A phenylalanine is the landmark of this site: a large, greasy ring on a helix, surrounded by arginines and lysines. A binder here has to satisfy both characters, offering nonpolar surface to the ring and suitable partners to the positive charges. The target is non-histone chromosomal protein 6 from fungi, a small chromatin protein that binds and bends DNA. The binder is a nanobody, which reaches its target mainly through three loops, CDR1, CDR2 and CDR3. All the structures and binding outcomes discussed here are computed; none has been measured.

Target sequence: MPKAAKGKSGKVEKRRGKKDPNAPKRGLSAYMFFANEQRENVREENPGVSFGQVGKILGERWKALSDKQRAPYEAKAAADKKRYEDEKQAYNAQADGDEEESS

Starting nanobody, the first reference: QVQLQESGGGLVQPGGSLRLSCAASGLSVSDYDMGWFRQAPGKEREFVAMIEAISGRTDYADSVKGRFTISRDNGKNTVYLQMDSLKPEDTAVYYCAALEWDPDPDGGVLSYDSWGQGTQVTVSS

Here is the predicted structure of the unmutated complex.
């Protein structure tokens, strides 16, 4: 059972019913890249564990990696963060130019 | 800016079916573990179903196994919950969530900023 905890959040809530496919998609963390890559291995090695237990195992494995082993994931995350920031800047510039009142 | 919008709730008789939808923007549903949770009045929010990022592997609470099916459509950036053989005990507000795992010292965490607003499901004769 996942627990809520503090994390990196934008605290950005918008009007319900709006779906904007052009809205920038936030980037993944280095850990998220690692977890997405390694999750199948964890499940194969630990059949029957719950979703929360898989997450705990992945977190423990992440912490056990050396800096060299983390580096490829950190590079992916840095690139994705730059992609997101560039897209957000462009998206906000378009919104300012149109200056439409939203509820 | 992440938004999750649930829909498809309603009133249904016991034994009936509903399909819930969770349309997402600001994140890609294929990159996150996506889940459905529910909360009945006066109770804590409880896990219902989850679909893993990338692989699409699913997991379910014991109380819904065999009756509920989670799925996703990456092209529509939408997650679904097919609910069959509904019981009065399934009555709750159902929430869609994107699970964010934070690599900070405790491992994976769930972020409340990635929840939807909920859709009411009522199973009553």
């Amino acid at each position: 059972m996942p627990k809520a905890a503090k994390g990196k959040s934008g605290k950005v809530e918008k009007r319900r019913g709006k779906k904007d496919p052009n809205a920038p998609k936030r980037g993944l963390s280095a850990y998220m890249f690692f977890a997405n890559e390694q999750r199948e291995n964890v499940r194969e090695e630990n059949p029957g564990v719950s979703f929360g237990q898989v997450g705990k195992i992945l977190g423990e494995r992440w912490k056990a990696l050396s800096d060299k082993q983390r580096a490829p994931y950190e590079a992916k995350a840095a690139a994705d963060k730059k992609r997101y920031e560039d897209e957000k800047q462009a998206y906000n510039a378009q919104a300012d130019g149109d200056e439409e009142e939203s509820s | 800016q992440v938004q999750l919008q649930e829909s498809g709730g309603g009133l249904v008789q016991p034994g009936g079916s509903l399909r819930l939808s969770c349309a997402a923007s600001g994140l890609s549903v294929s990159d996150y573990d996506m889940g459905w949770f529910r909360q009945a009045p006066g109770k804590e929010r409880e896990f219902v179903a989850m679909i893993e990022a990338i692989s699409g592997r699913t997991d379910y609470a014991d109380s819904v196994k065999g009756r509920f099916t989670i799925s996703r459509d990456n092209g529509k950036n939408t997650v679904y919950l097919q609910m069959d053989s509904l019981k009065p005990e399934d009555t709750a507000v159902y929430y869609c969530a994107a699970l964010e795992w934070d690599p900070d010292p405790d491992g994976g965490v769930l972020s409340y900023d990635s929840w939807g607003q909920g859709t009411q499901v009522t199973v009553s004769s």

Residues are numbered sequentially along each chain as shown. The landmark is the target's F51. In the starting model, binder residues M50, L99 and W101 pack against it, while D33 and E52 form salt bridges with the target's R39 and R43. Each mutant below is compared with the reference, the best design so far.

## Mutant 1: W101->Y

Predicted binding after W101->Y is about the same, so the reference stays. W101, in CDR3, packs on the target's Y31, F51 and G55. Y101 keeps Y31 but otherwise moves to M32, A35, R39 and L58, as the whole pose shifts. Both side chains are aromatic, which may be why one can stand in for the other.

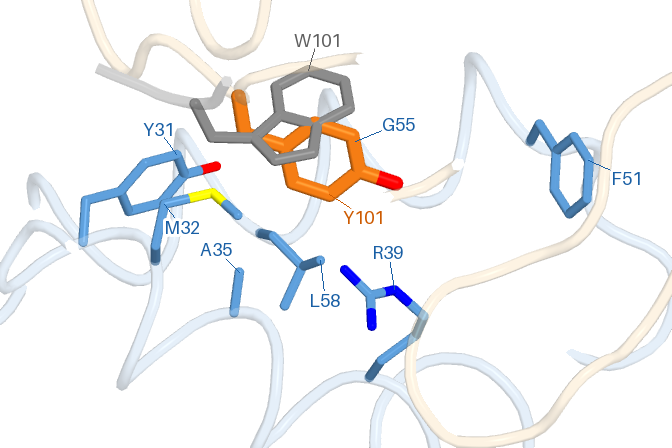
Close-up of W101->Y near target residues Y31, F51 and L58, with the old side chain gray, the new one orange and the target's residues blue. In every panel, a dashed line is a polar contact in that particular model; the discussion ignores those that don't recur across predictions.

## Mutant 2: M50->S and W101->I

The sequence containing M50->S and W101->I is predicted to bind the target more loosely, and the reference stays. M50, in CDR2, and W101 both pack on the target's F51. For the mutant, the model gives no placement firm enough to read contacts from. Serine is small and polar and isoleucine lacks an aromatic ring, so lost packing is a plausible cause, but the two changes cannot be separated.

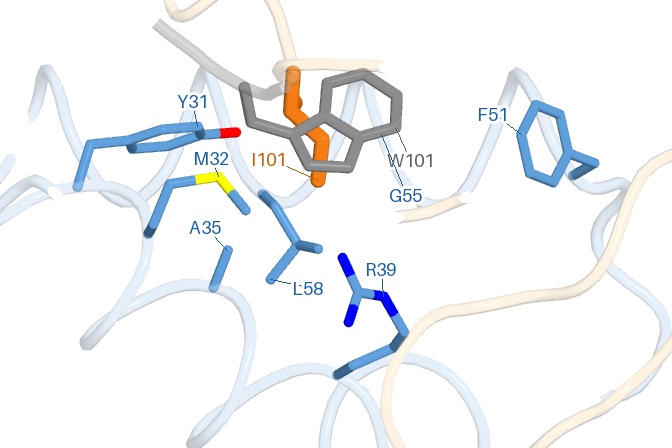
Close-up of W101->I near target residues Y31, F51 and G55.

## Mutant 3: W101->Y and V109->G

From what the model says, W101->Y with V109->G likely enhances binding, and this mutant becomes the reference. Y101 again packs on the target's Y31, M32, A35, R39 and L58, and now also touches G55 and hydrogen-bonds to R39. V109, also in CDR3, has no lasting contact, and G109 only grazes G55. Nearby, the backbone of binder A53 gains a hydrogen bond to R39, and L110 packs on G52. Since W101->Y alone makes little difference, the gain seems to need G109, perhaps because glycine's small size gives the loop room.

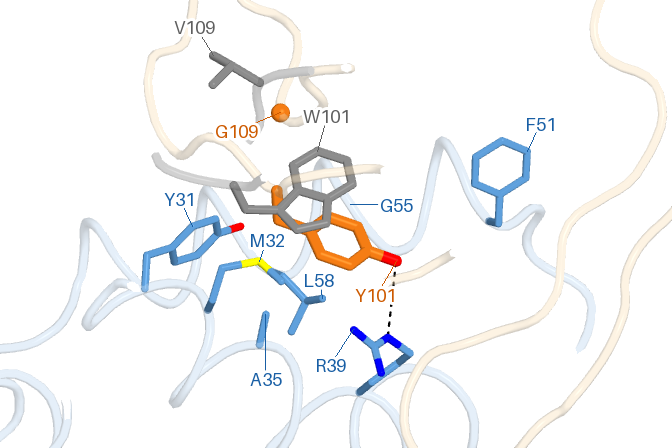
Close-up of W101->Y and V109->G near target residues Y31, R39, G55 and L58.

## Mutant 4: D33->Y, Y101->Q and S114->I

Predicted binding after D33->Y, Y101->Q and S114->I is far weaker, and the reference stays. D33, in CDR1, forms a salt bridge with the target's R39; Y101 is the well-packed CDR3 tyrosine; S114, late in CDR3, makes only slight contact with R26. The mutant's pose is too uncertain to interpret. The changes give up a negative charge and an aromatic ring at once, which may explain the size of the loss, though not which change matters most.

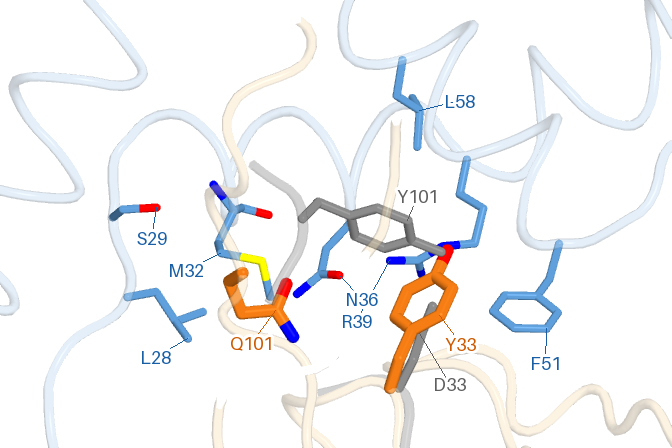
Close-up of Y101->Q and D33->Y, laid onto the earlier design's pose, near target residues M32, R39 and L58.

## Mutant 5: D102->W and D113->E

The sequence containing D102->W and D113->E is predicted to bind the target more loosely, and the reference stays. Both positions are in CDR3 and both are peripheral: D102 brushes the target's Y31, and D113 brushes R26. Glutamate keeps the negative charge of D113, whereas tryptophan replaces a small acid with a bulky ring. With no dependable pose for the mutant, the contacts do not explain the loss.

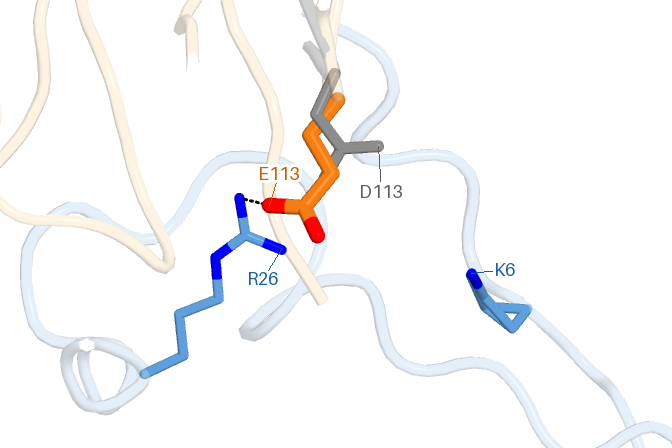
Close-up of D113->E near target residues K6 and R26.

## Mutant 6: L27->H, Y32->Q and P105->T

From what the model says, L27->H, Y32->Q and P105->T together likely diminish binding greatly, and the reference stays. Y32, in CDR1, is the best connected of the three: it hydrogen-bonds to the target's R26 and packs on R26, L28 and M32. L27 makes slight contact with K25 and R26, and P105, in CDR3, with K63. The new contacts cannot be read reliably. Glutamine is polar but has no ring, so lost packing at position 32 may contribute.

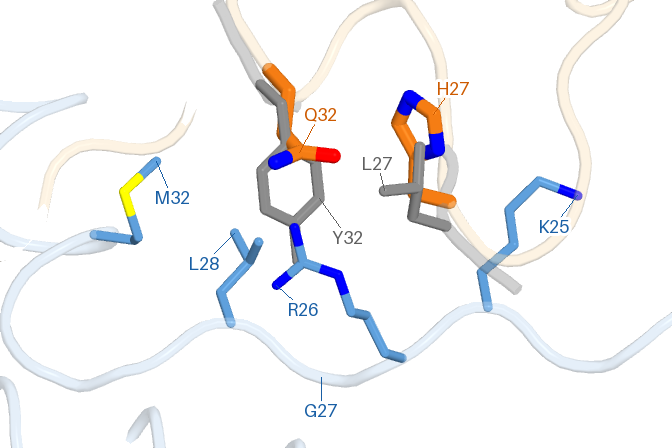
Close-up of Y32->Q and L27->H near target residues R26, L28 and M32.

## Mutant 7: E52->Q, P103->V and G108->D

Predicted binding after E52->Q, P103->V and G108->D is weaker, and the reference stays. E52, in CDR2, packs on the target's R39 and forms a salt bridge with R43. In CDR3, P103 packs on Y31 and W62, while G108 sits at the edge of K56. The mutant's own contacts remain unresolved. Glutamine is uncharged and cannot keep the salt bridge, a likely cost, but the other two changes may share the blame.

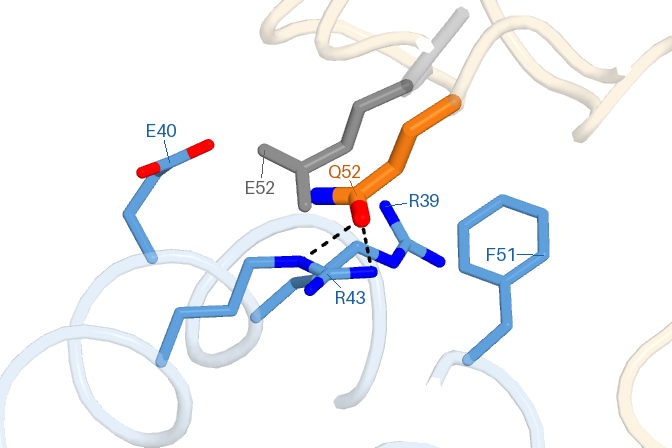
Close-up of E52->Q near target residues R39, R43 and F51.

## Mutant 8: L27->F and L99->F

The sequence containing L27->F and L99->F is predicted to bind the target more loosely, and the reference stays. L99, in CDR3, packs directly on the target's F51, while L27, in CDR1, lies at the margin near K25 and R26. Both replacements are larger and still nonpolar, so loss of greasy character is not the answer. Without a trustworthy pose, the cause stays open.

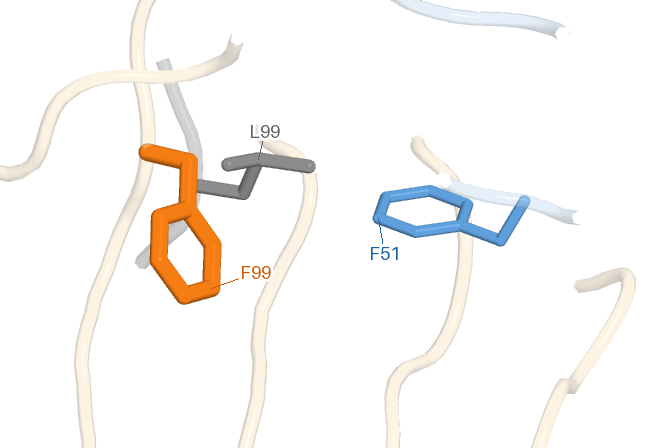
Close-up of L99->F near target residue F51.

## Mutant 9: S28->M, G108->L and S114->T

From what the model says, S28->M, G108->L and S114->T together likely diminish binding, and the reference stays. S28, in CDR1, packs on the target's K25; G108 and S114, in CDR3, have minor contact with K56 and R26. All three replacements are larger than the originals, so crowding is possible. The model does not place the mutant well enough to test that idea.

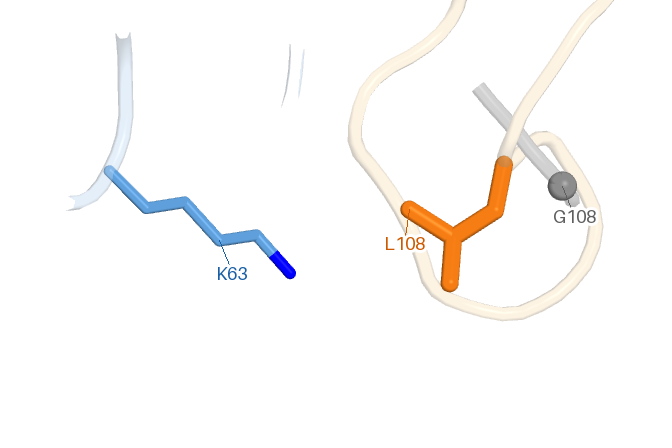
Close-up of G108->L, laid onto the earlier design's pose, near target residue K63.

## Mutant 10: E100->V

Predicted binding after E100->V is weaker, and the reference stays. This is a single change, so the effect belongs to it. E100, in CDR3, forms a salt bridge with the target's R26 and packs on M32. Valine has no charge and cannot keep that salt bridge, which probably accounts for the loss, although V100's own contacts are not resolved.

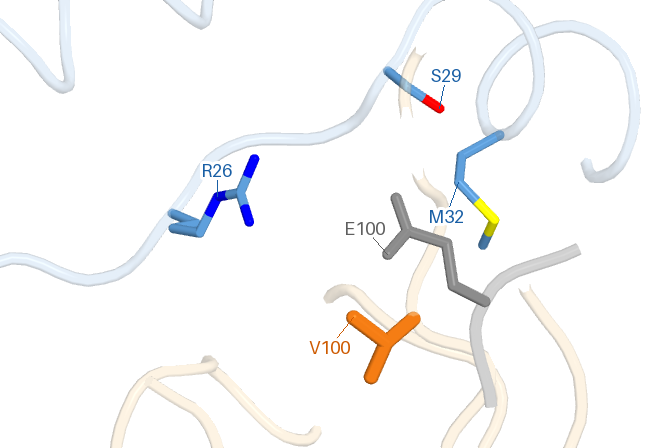
Close-up of E100->V near target residues R26 and M32.

## Mutant 11: D33->I

The sequence containing D33->I is predicted to bind the target with about the same tightness, so the reference stays. D33 forms a salt bridge with the target's R39; I33 has no lasting contact at all. Losing a visible salt bridge would be expected to cost something, yet the prediction barely moves, and the contacts do not say why.

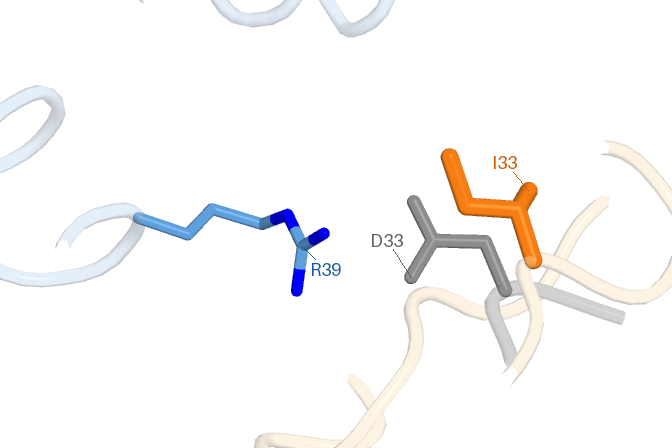
Close-up of D33->I near target residue R39.

## Mutant 12: S28->W, Y32->Q and Y112->L

From what the model says, S28->W, Y32->Q and Y112->L together likely diminish binding, and the reference stays. S28 packs on the target's K25, Y32 hydrogen-bonds to R26 and packs on R26, L28 and M32, and Y112, in CDR3, lightly meets F51. No reliable new contacts emerge. Two of the changes remove aromatic rings, and that may matter, but the trio cannot be untangled.

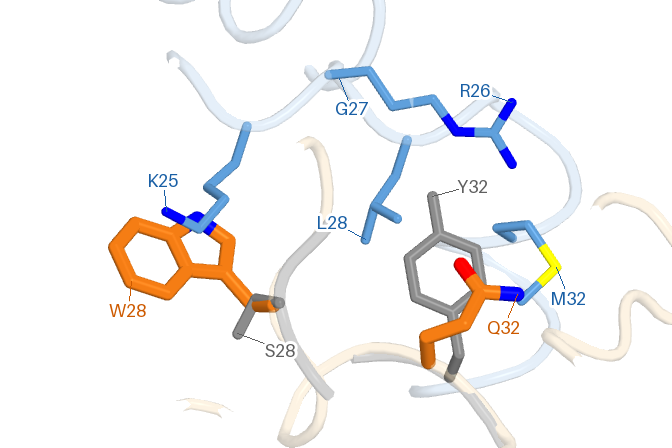
Close-up of Y32->Q and S28->W near target residues K25, R26, L28 and M32.

## Mutant 13: S30->R, D31->Y and D33->I

Predicted binding after S30->R, D31->Y and D33->I is far stronger, and this mutant becomes the reference. All three changes are in CDR1, and the pose shifts. Y31 keeps D31's packing on the target's L28 but loses a backbone hydrogen bond to N36. I33 gives up the salt bridge with R39 and packs on F51, where binder residues E52 and D59 now pack too. R30, like S30, has no lasting contact. Some contacts disappear, including E100's salt bridge with R26. Greater nonpolar contact around F51 may drive the gain. D33->I alone changes little, so the benefit depends on its companions, whose shares are unknown.

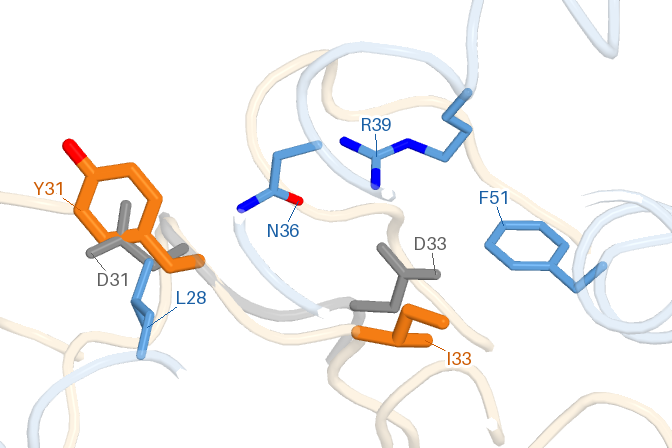
Close-up of D31->Y and D33->I near target residues L28, N36, R39 and F51.

## Mutant 14: G26->S, Y32->E and D113->Q

The sequence containing G26->S, Y32->E and D113->Q is predicted to bind the target far more loosely, and the reference stays. G26, in CDR1, shares a backbone-to-backbone hydrogen bond with the target's R26. Y32 hydrogen-bonds to that same arginine and packs on M32, and D113 now forms a salt bridge with it. The mutant has no clear pose. Losing the ring at 32 and the charge at 113 may both hurt.

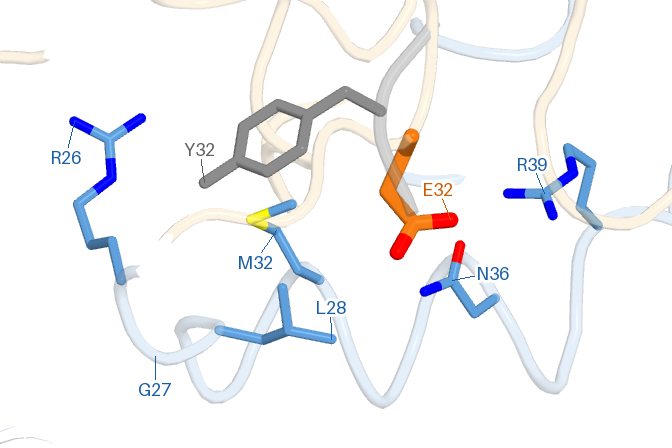
Close-up of Y32->E, laid onto the earlier design's pose, near target residues R26, L28 and M32.

## Mutant 15: G108->D and D113->F

From what the model says, G108->D and D113->F together likely diminish binding greatly, and the reference stays. D108 has the same marginal contact with the target's G52 and K56 as G108 did. F113 packs on R26 but cannot form D113's salt bridge, a plausible part of the loss. The pose also shifts: P105 leaves G59 and E60, while Y32, E100 and Y101 pick up packing on L28, M32 and A35. These gains do not rescue the prediction.

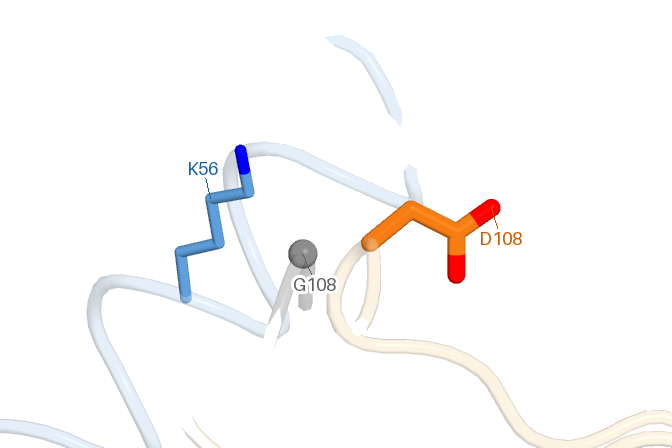
Close-up of G108->D near target residue K56.

## Mutant 16: Y31->R and P103->W

Predicted binding after Y31->R and P103->W is far weaker, and the reference stays. The binder's Y31, in CDR1, packs on the target's L28; P103, in CDR3, packs on the target's own Y31. The replacements' contacts cannot be trusted. Arginine trades an aromatic ring for a charge beside a nonpolar leucine, which may be unfavorable, but the much bulkier W103 could be equally responsible.

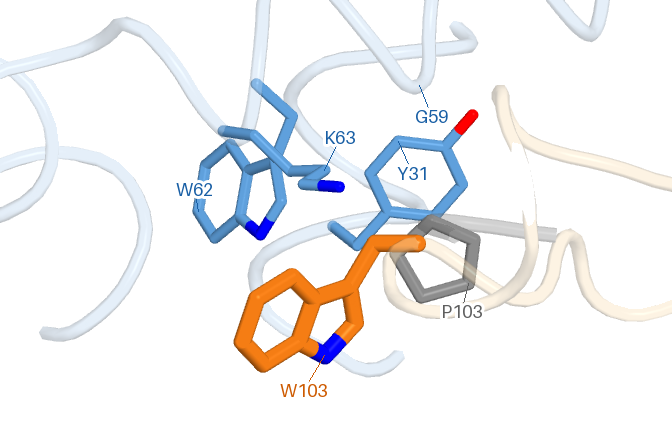
Close-up of P103->W near target residues Y31, G59 and W62.

## Mutant 17: T58->K and D102->E

The sequence containing T58->K and D102->E is predicted to bind the target far more loosely, and the reference stays. T58, in CDR2, grazes the target's F51, and D102 grazes Y31, G55 and G59; neither replacement keeps a lasting contact. The pose shifts, E52 loses its salt bridge with R39, and Y101 stops packing on R39 and V54. Adding a positive charge opposite a strongly basic target may contribute, though the pair leaves this unproven.

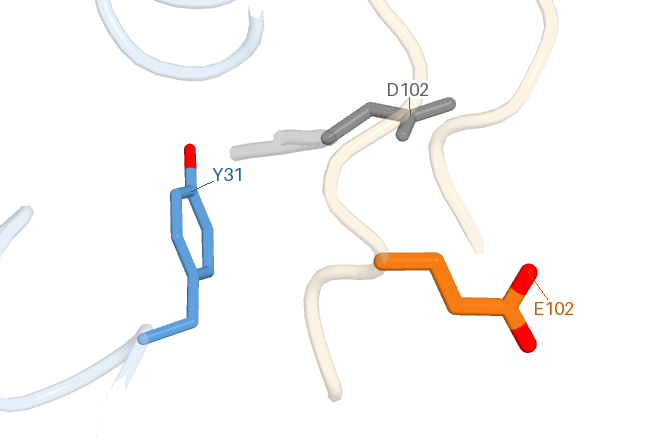
Close-up of D102->E near target residue Y31.

## Mutant 18: E100->V

From what the model says, E100->V likely enhances binding, and this mutant becomes the reference. The same change weakens predicted binding in mutant 10, but the surroundings differ. There, E100 holds a salt bridge with the target's R26; here that bridge is already gone, and E100 only skims M32. V100 packs on M32, and Y101 gains packing on A35. With no salt bridge left to lose, a nonpolar side chain probably suits the nonpolar methionine better.

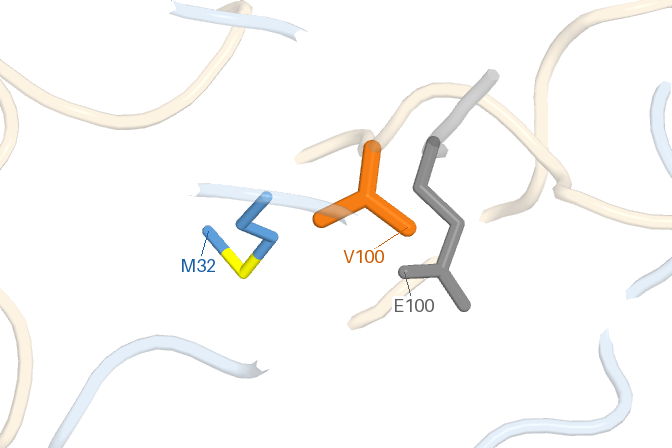
Close-up of E100->V near target residue M32.

## Mutant 19: G26->S, Y31->E and Y101->D

Predicted binding after G26->S, Y31->E and Y101->D is weaker, and the reference stays. S26 keeps the backbone hydrogen bond to the target's R26. E31 still packs on L28 and adds a backbone hydrogen bond to N36. D101 gains a salt bridge with R39 but keeps packing only on Y31 and A35, losing V54, G55 and L58. Elsewhere, E52's salt bridge with R39 and A53's backbone hydrogen bond to it vanish. The new charge at 101 probably does not repay the lost aromatic surface.

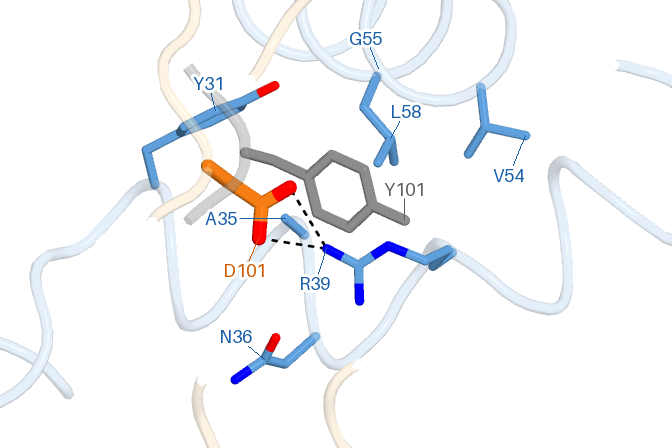
Close-up of Y101->D near target residues Y31, A35, R39 and L58.

The best design overall is therefore mutant 18, predicted to bind far more strongly than the starting nanobody. It carries S30->R, D31->Y, D33->I, E100->V, W101->Y and V109->G.

Final sequence: QVQLQESGGGLVQPGGSLRLSCAASGLSVRYYIMGWFRQAPGKEREFVAMIEAISGRTDYADSVKGRFTISRDNGKNTVYLQMDSLKPEDTAVYYCAALVYDPDPDGGGLSYDSWGQGTQVTVSS

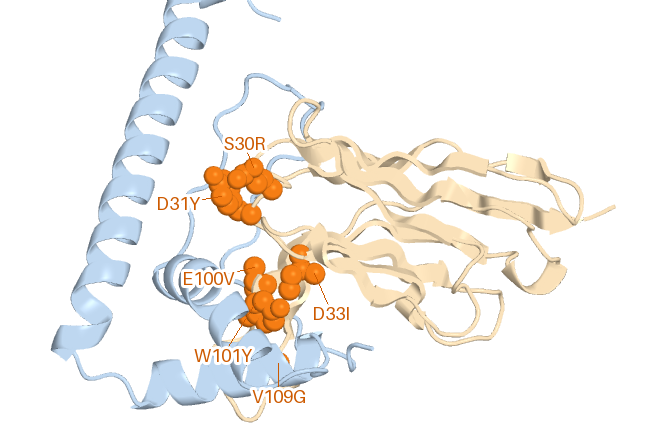
The whole final complex, with the target pale blue, the binder pale orange and the side chains that differ from the start shown as orange spheres.

## What this target wants from a binder

The predictions favor nonpolar contact around the target's F51, framed by acids that meet its arginines. In the final model, binder residues I33, M50 and L110 pack on F51, while E52 packs there too and forms salt bridges with R39 and R43. Isoleucine at 33 seems to pay off only alongside the other CDR1 changes.

Position 101 calls for an aromatic side chain. Tryptophan and tyrosine rank alike in the starting design, and tyrosine with G109 does better; isoleucine, glutamine and aspartate all appear in weaker mutants, always with other changes. In CDR1, tyrosine is the favored choice at 31 and 32, next to the target's L28 and M32. Every replacement of either one loses, though again never alone.

Charge needs a partner. D113 faces the target's R26, and all three substitutes tried there sit in losing combinations, even glutamate, which keeps the charge. Position 100 is the clearest lesson, because it is tested alone twice: glutamate is better while it bridges R26, and valine is better once that bridge is gone. A contact's value depends on the current pose.

The predictions also advise caution with bulk or charge at G108, with replacing P103 or P105, and with adding a lysine at 58. Those warnings come from combined changes, so they are leads to test one at a time, not settled rules.